The target is a putative Se/S carrier protein-like domain-containing protein from a Coriobacteriales bacterium, and the sequence used may be just one domain of it.

Target sequence: MTNFYVLFESHTYGMALYRYCRDRNICVRISPTPRAASVCCGMSLLVSPEDIEAVRKCIEESGIAVLKVVELPQQINPKRDIYC

The binder is a 121-residue nanobody, numbered sequentially along the chain rather than by an antibody scheme.

Starting design: QVQLQESGGGLVQAGGSLRLSCTYSGQEYDIIFMGWFRQAPGKERETVATIGYSGRVIQYADAVKGRFTISRDNAKDTVYLEMNSLKPEDTAVYYCASAAGSRIERYFENWGQGTQVTVSS

A model of the two together, with the target as the first chain:
Amino acid sequence: MTNFYVLFESHTYGMALYRYCRDRNICVRISPTPRAASVCCGMSLLVSPEDIEAVRKCIEESGIAVLKVVELPQQINPKRDIYC
Amino acid sequence: QVQLQESGGGLVQAGGSLRLSCTYSGQEYDIIFMGWFRQAPGKERETVATIGYSGRVIQYADAVKGRFTISRDNAKDTVYLEMNSLKPEDTAVYYCASAAGSRIERYFENWGQGTQVTVSS
Repeated sequence: MTNFYVLFESHTYGMALYRYCRDRNICVRISPTPRAASVCCGMSLLVSPEDIEAVRKCIEESGIAVLKVVELPQQINPKRDIYC
Repeated sequence: QVQLQESGGGLVQAGGSLRLSCTYSGQEYDIIFMGWFRQAPGKERETVATIGYSGRVIQYADAVKGRFTISRDNAKDTVYLEMNSLKPEDTAVYYCASAAGSRIERYFENWGQGTQVTVSS
């Protein structure tokens, strides 16, 4: 099982994309950046495989700068995933 | 590391056509934007066209609108530039580039070696 993490240069870009997606009822969650991602910003957006296509479209359409979208093994935090 | 390989450049008469191809591989992250850029001798590199993941978000430089068409085939990990009605001022090295999540030029981190396009009068 894997999830996707959207990584950002800064917290400002992360919050902008978070709000853009949530305003459109797209399930994204704020998550600590996984250690494997090796980026300076500690904030990321956690996205399930079923929602990643919608998020890719949001990135494309919004023009909000994203550093990377990476697929990683599922991290252990099941309660966070429930609240989407 | 993303690797990009261009093909399809060459010498063509003014008014002619060329189709450039760029195949990418080695990505361990999404590539949301692809682009074609060009640099003529003594000039700064300039954006020719960019295309988003879905193929719906496309931008062209004013100088090429109506003559060039960018397209993307995600199943083949390939981006194309169809160049029609070529002019001598289109002569340049054409580069393919990829960006993980922004269409802004400074976010294009991976670049091909370039392919020469020469348009004779």

The site spans a charged target helix carrying E53, R56, K57, I59 and E60, the following loop at I64 to V66, and a strand from L67 to V69, with E9 nearby. The binder's CDR1 and CDR2 mainly face the helix, and CDR3 lies along the loop and strand. All structures and changes in binding here come from computation, not experiment. Each step edits the incumbent, the best design so far.

Step 1 is G101F in CDR3, where the glycine makes a backbone-to-backbone hydrogen bond with target V66. Predicted affinity is far lower, and no reliable pose emerges. A main chain this close to the target probably leaves no room for a ring.

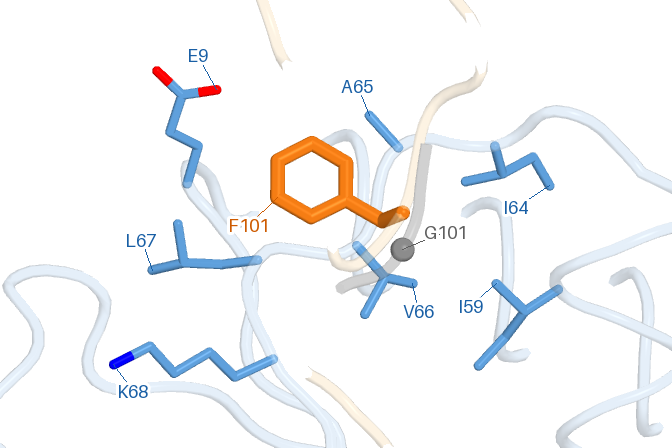
G101F overlaid on the earlier pose near target V66, L67 and K68, with the old side chain gray, the new one orange and target residues blue. Only one of the repeated predictions is pictured each time, with dashes for its possible hydrogen bonds; the discussion ignores those that don't recur across predictions.

Step 2, F33K, replaces a CDR1 ring that rests against target E60. The edit is predicted to destabilize the complex severely, and the binder has no dependable placement. Lysine could in principle pair with the glutamate, but the broad packing surface of phenylalanine seems to matter more.

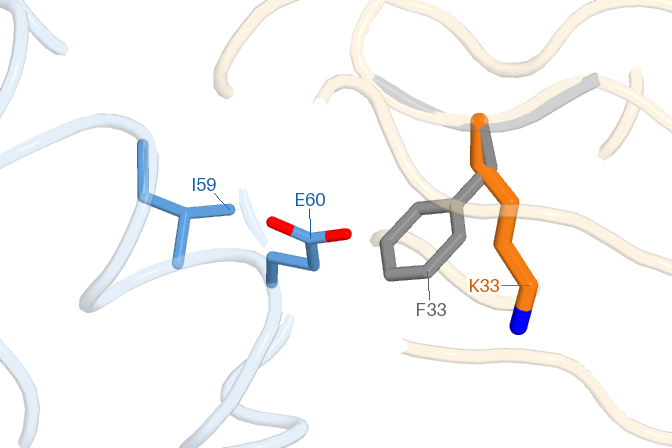
F33K overlaid on the earlier pose beside target I59 and E60.

Step 3 makes G101A, adding just a methyl group to the residue whose backbone bonds to target V66. This ranks far lower, without a trustworthy pose. Since small and large side chains both fail, the position probably needs glycine's tight fit or its unusual backbone freedom.

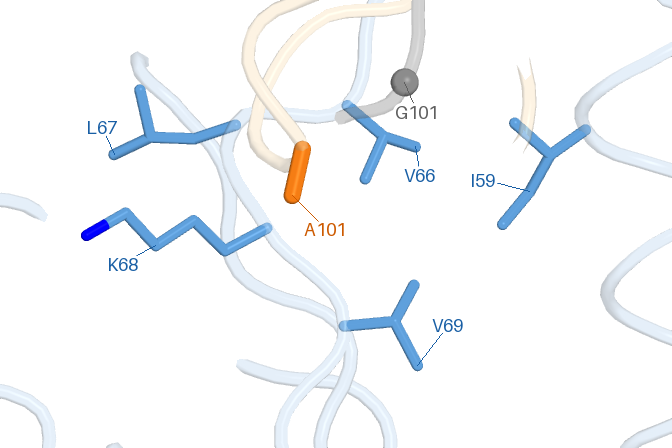
G101A overlaid on the earlier pose near target V66, L67 and K68.

In step 4, R103K changes a CDR3 arginine that only grazes target E60 and G63. The edit is predicted to be tolerated, with no real gain, and the incumbent stays. The lysine makes no lasting contact, and the binder's R56 comes near the like-charged target K57. The arginine's light touch evidently adds little.

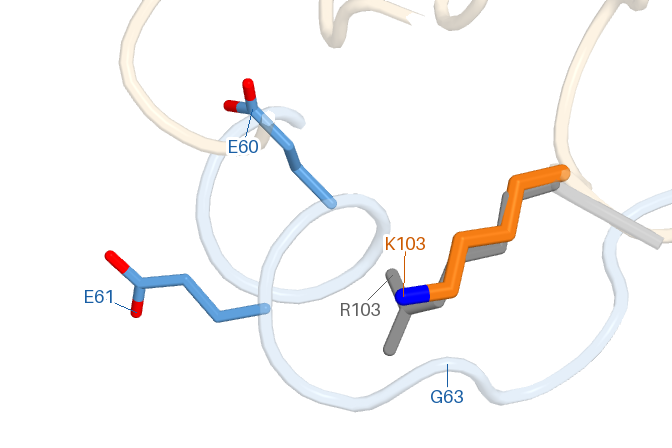
R103K with target E60, E61 and G63.

Step 5, S102G, removes a CDR3 side chain that lies against target A65. Predicted affinity is much lower. The glycine merely brushes target G63 through V66. Binder A100 leaves target K68, and binder Y107 trades its hydrogen bond to target E9 for one to Y13. Serine may be what holds this loop in position.

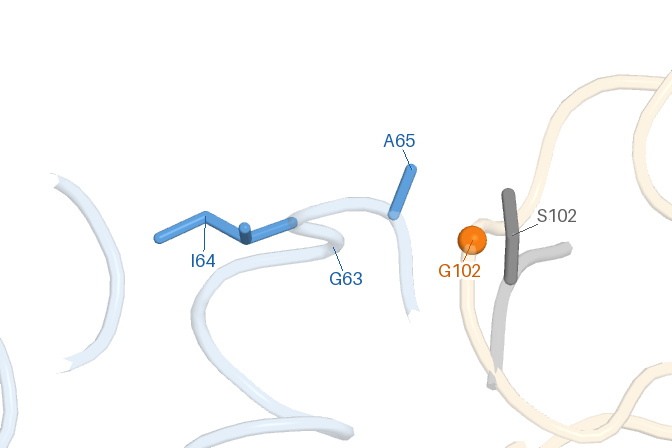
S102G with target G63, I64 and A65.

Step 6 is R103G, taking away the side chain that skims target E60 and G63. The variant ranks higher and becomes the incumbent. The glycine has no steady contact, but CDR1 rearranges: binder E28 takes over the salt bridge to target R56 from D30, while also approaching the like-charged target E53, and binder Y29 leaves target K68. Glycine may let CDR3 settle more comfortably, though the contacts do not establish why it helps.

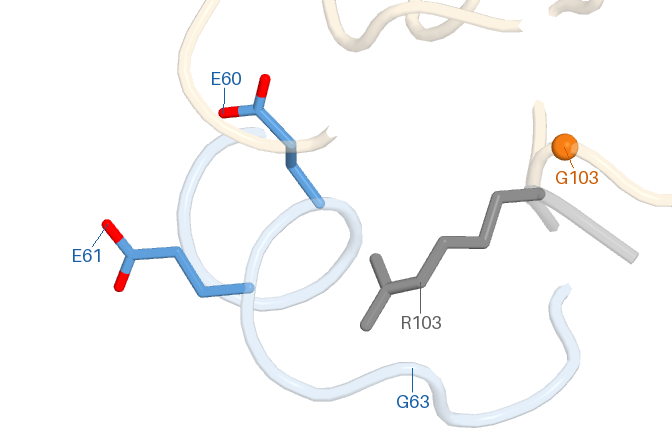
R103G with target E60, E61 and G63.

Step 7 combines G103Y and I104Y. The glycine has no regular partner, while the isoleucine packs against target A65. Together the edits are predicted to be very damaging. Both tyrosines only skim target G63, so the A65 packing at 104 is gone, and the salt bridge to target R56 passes back from binder E28 to D30. The turn may be unable to seat two rings, but neither edit can be blamed alone.

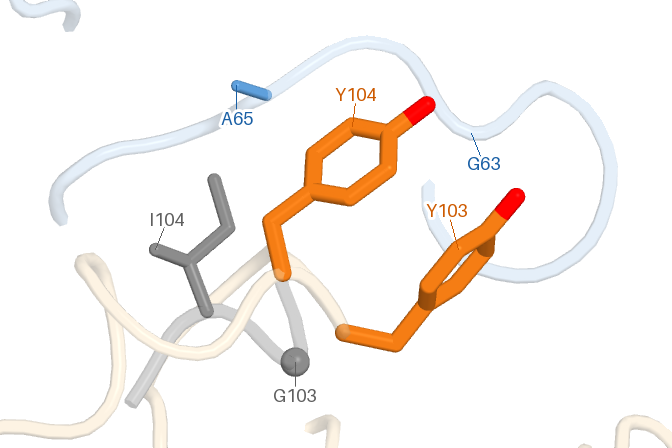
G103Y and I104Y with target G63 and A65.

Step 8, A100V, alters an alanine that touches target K68 and shares a backbone hydrogen bond with target V69. Predicted affinity falls sharply, and the pose becomes uncertain. Valine branches right next to the main chain, which could obstruct this close backbone pairing.

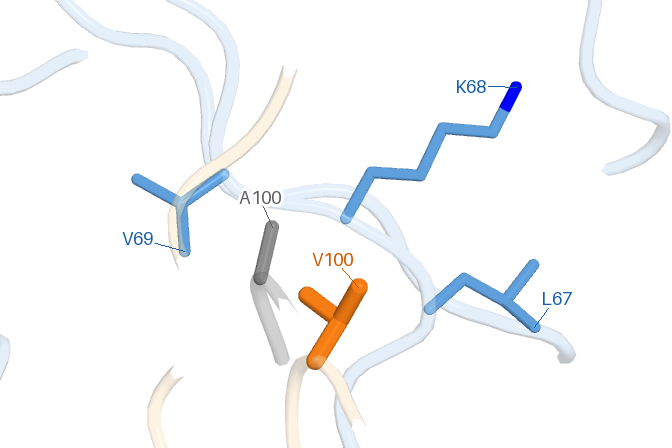
A100V with target L67, K68 and V69.

Step 9 is S102T. In the incumbent, this serine hydrogen-bonds to the backbone of target I64 and V66, pairs its own backbone with V66, and packs against A65 and V66. The design ranks far lower. Threonine keeps the hydrogen bonds but loses the V66 packing, and binder E28 lets go of target R56. The extra methyl may disturb a snug fit, though the local changes look small for such a large loss.

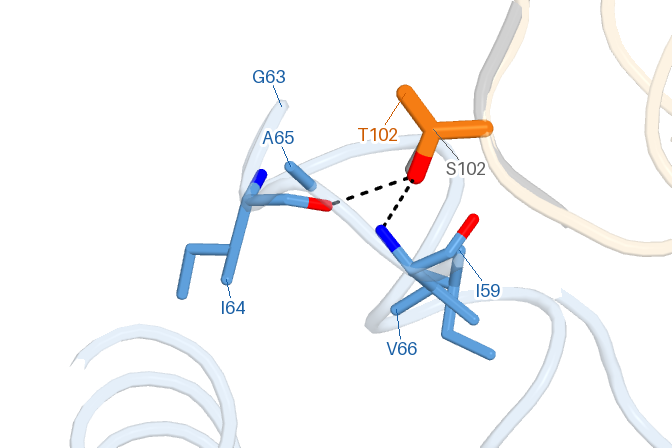
S102T with target I64, A65 and V66.

In step 10, Y29W enlarges a CDR1 ring that now sits against target F4, I52 and R56. This is predicted to destabilize the complex strongly. Tryptophan keeps F4 but shifts to target V69 and E71. Some contacts appear elsewhere, but binder A100 loses its backbone bond to target V69, S102 its bond to target I64, and binder R56 a salt bridge to target E61. The larger ring plausibly pushes the binder out of register.

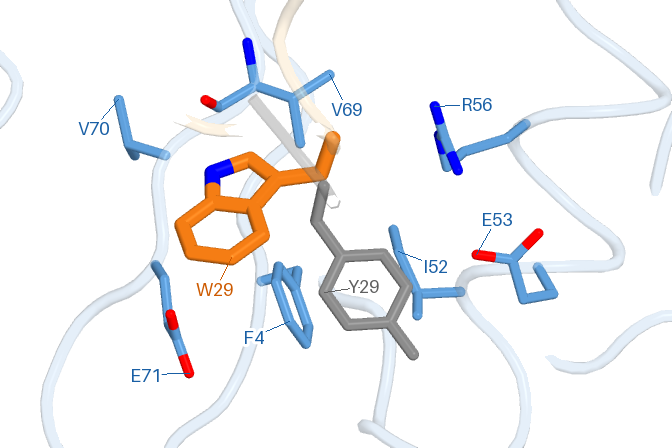
Y29W with target F4, I52, R56, V69 and E71.

Step 11 pairs Y29R with A100D. The tyrosine packs against target F4, I52 and R56, and the alanine touches target K68 while bonding to the V69 backbone. Predicted affinity is higher, so both edits join R103G in the incumbent. R29 makes only slight contact with target E53 and R56. D100 keeps the V69 backbone bond but not the K68 packing, and binder D30 retakes the salt bridge to target R56 from E28. The new charges may suit target E53 and K68, but neither forms a salt bridge, and the credit cannot be divided.

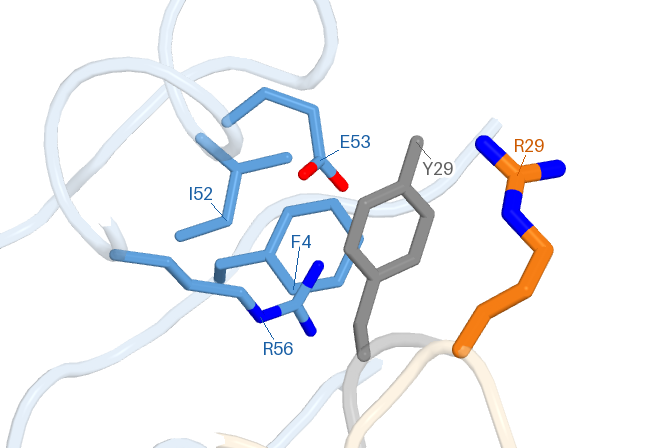
Y29R with target F4, I52, E53 and R56.

Step 12 makes D30G and V57D. The aspartate holds the salt bridge to target R56, and the CDR2 valine leans on target E60. The pair ranks much lower. G30 hardly reaches target V69, while D57 stays against E60 and gains a hydrogen bond to it involving backbone. Binder E28 and R29 pick up contacts, but S102, I104 and Y107 all lose their packing on target A65. Deleting a charge pair and setting an acid beside E60 could each contribute.

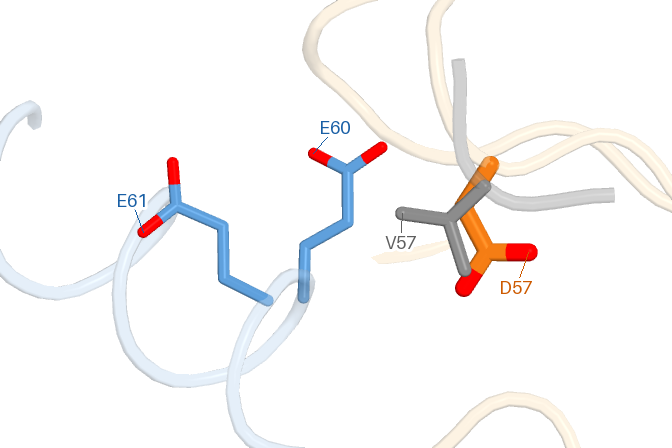
V57D with target E60 and E61.

In step 13, F33I and Y53F change two aromatics, the first resting on target E60 and the second on target R56, K57 and E60. They are predicted to be highly damaging, and no convincing pose remains. Losing the ring at 33 would fit the result of F33K, although the missing hydroxyl at 53 may also matter.

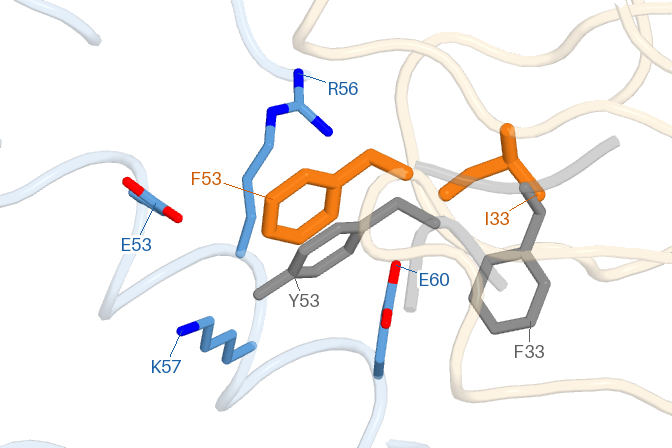
F33I and Y53F with target E53, R56, K57 and E60.

Step 14, D30W, replaces the binder's salt-bridge partner for target R56. Predicted affinity is lower, though the drop is not severe. Tryptophan packs against target E53 and R56, which apparently makes up only part of what the charge pair supplied.

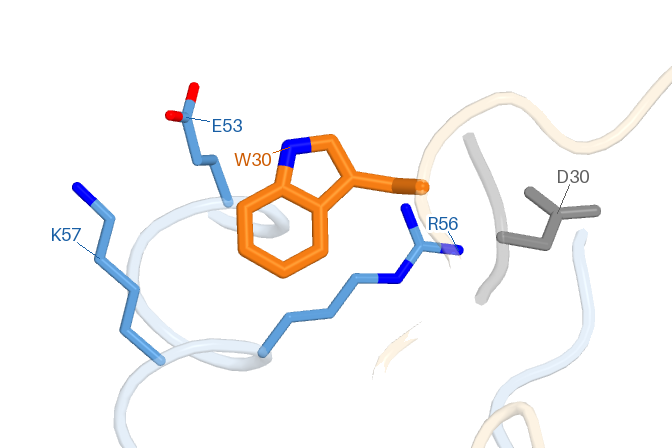
D30W with target E53, R56 and K57.

Step 15 brings I32D and G52Y. The CDR1 isoleucine lies against target R56 and I59, and the CDR2 glycine is only just in contact with target E60. The variant ranks far lower and finds no reliable pose. Aspartate gives up hydrophobic packing, and tyrosine may crowd the helix. Either could be responsible.

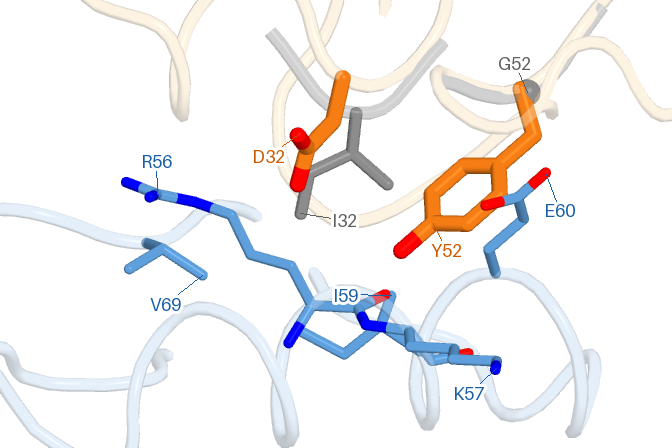
I32D and G52Y overlaid on the earlier pose near target R56, I59 and E60.

Step 16 is Y53R, at the ring that covers target R56, K57 and E60. Predicted affinity is essentially unchanged, and tyrosine is kept. Arginine forms a salt bridge with target E53 and a hydrogen bond to E60 involving backbone, but it also packs against the like-charged target R56. Attraction and repulsion may roughly cancel.

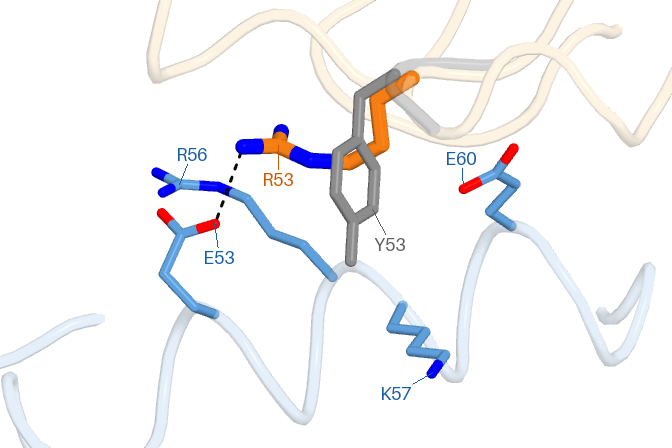
Y53R with target E53, R56, K57 and E60.

Step 17, R29K, swaps a side chain that lightly brushes target E53 and R56. The variant ranks about level with the incumbent, which stands. Lysine makes the same faint contacts, suggesting that nothing here depends on arginine's particular head group.

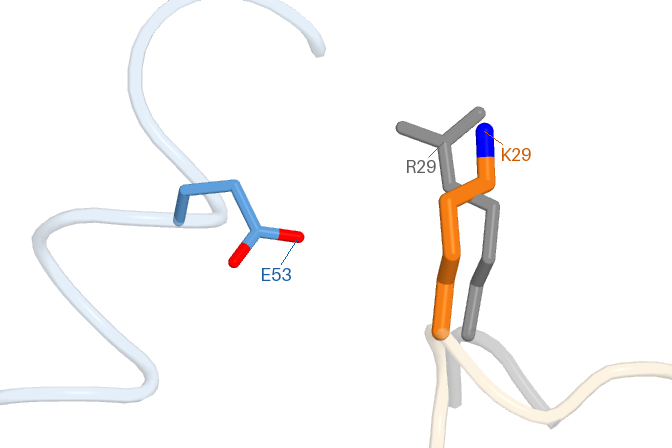
R29K with target E53.

Step 18 makes Y107I in CDR3. The tyrosine hydrogen-bonds to target E9 and packs against E9, A65, V66 and L67. The edit is predicted to destabilize the complex greatly, leaving the binding pose unresolved. Isoleucine has neither the hydroxyl nor the long, flat ring, and probably cannot span these residues.

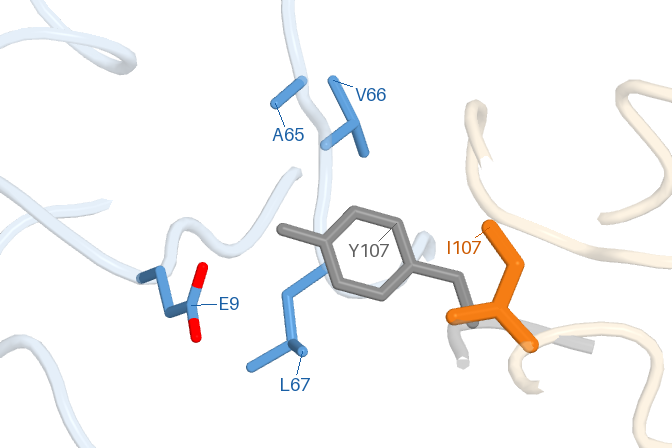
Y107I with target E9, A65, V66 and L67.

The best design overall is the one from step 11, carrying Y29R, A100D and R103G. It ranks far higher than the start, and its interface is modelled with confidence.

Final design: QVQLQESGGGLVQAGGSLRLSCTYSGQERDIIFMGWFRQAPGKERETVATIGYSGRVIQYADAVKGRFTISRDNAKDTVYLEMNSLKPEDTAVYYCASADGSGIERYFENWGQGTQVTVSS

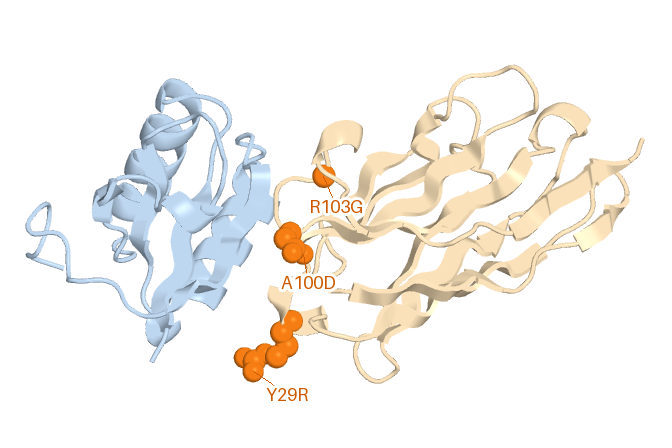
The whole final complex, with the target pale blue, the binder pale orange and side chains that differ from the start as orange spheres.

Along the target's loop and strand, the predictions favor a close-fitting CDR3. Binder position 100 pairs its backbone with target V69 and accepts alanine or aspartate, but not valine. Position 101 needs glycine, and 102 needs serine to bond to the backbone of target I64 and V66. Glycine is preferred at 103. Binder I104 covers target A65, and Y107 bridges that loop and target E9. Salt bridges from binder R106 to target E9 and from binder E109 to target K68 complete the modelled interface, though neither was varied.

On the helix, the predictions favor an acid at binder position 30 for target R56, phenylalanine at 33 against target E60, and tyrosine or arginine at 53. Binder I32 packs on target R56 and I59, while S54 hydrogen-bonds to target E60 and V57 rests against it. Arginine or lysine suits position 29, at least alongside D100. The changes to avoid are tryptophan at 29 or 30, loss of the rings at 33 and 107, and any added bulk at 101 or 102, where even one methyl group is predicted to be very damaging.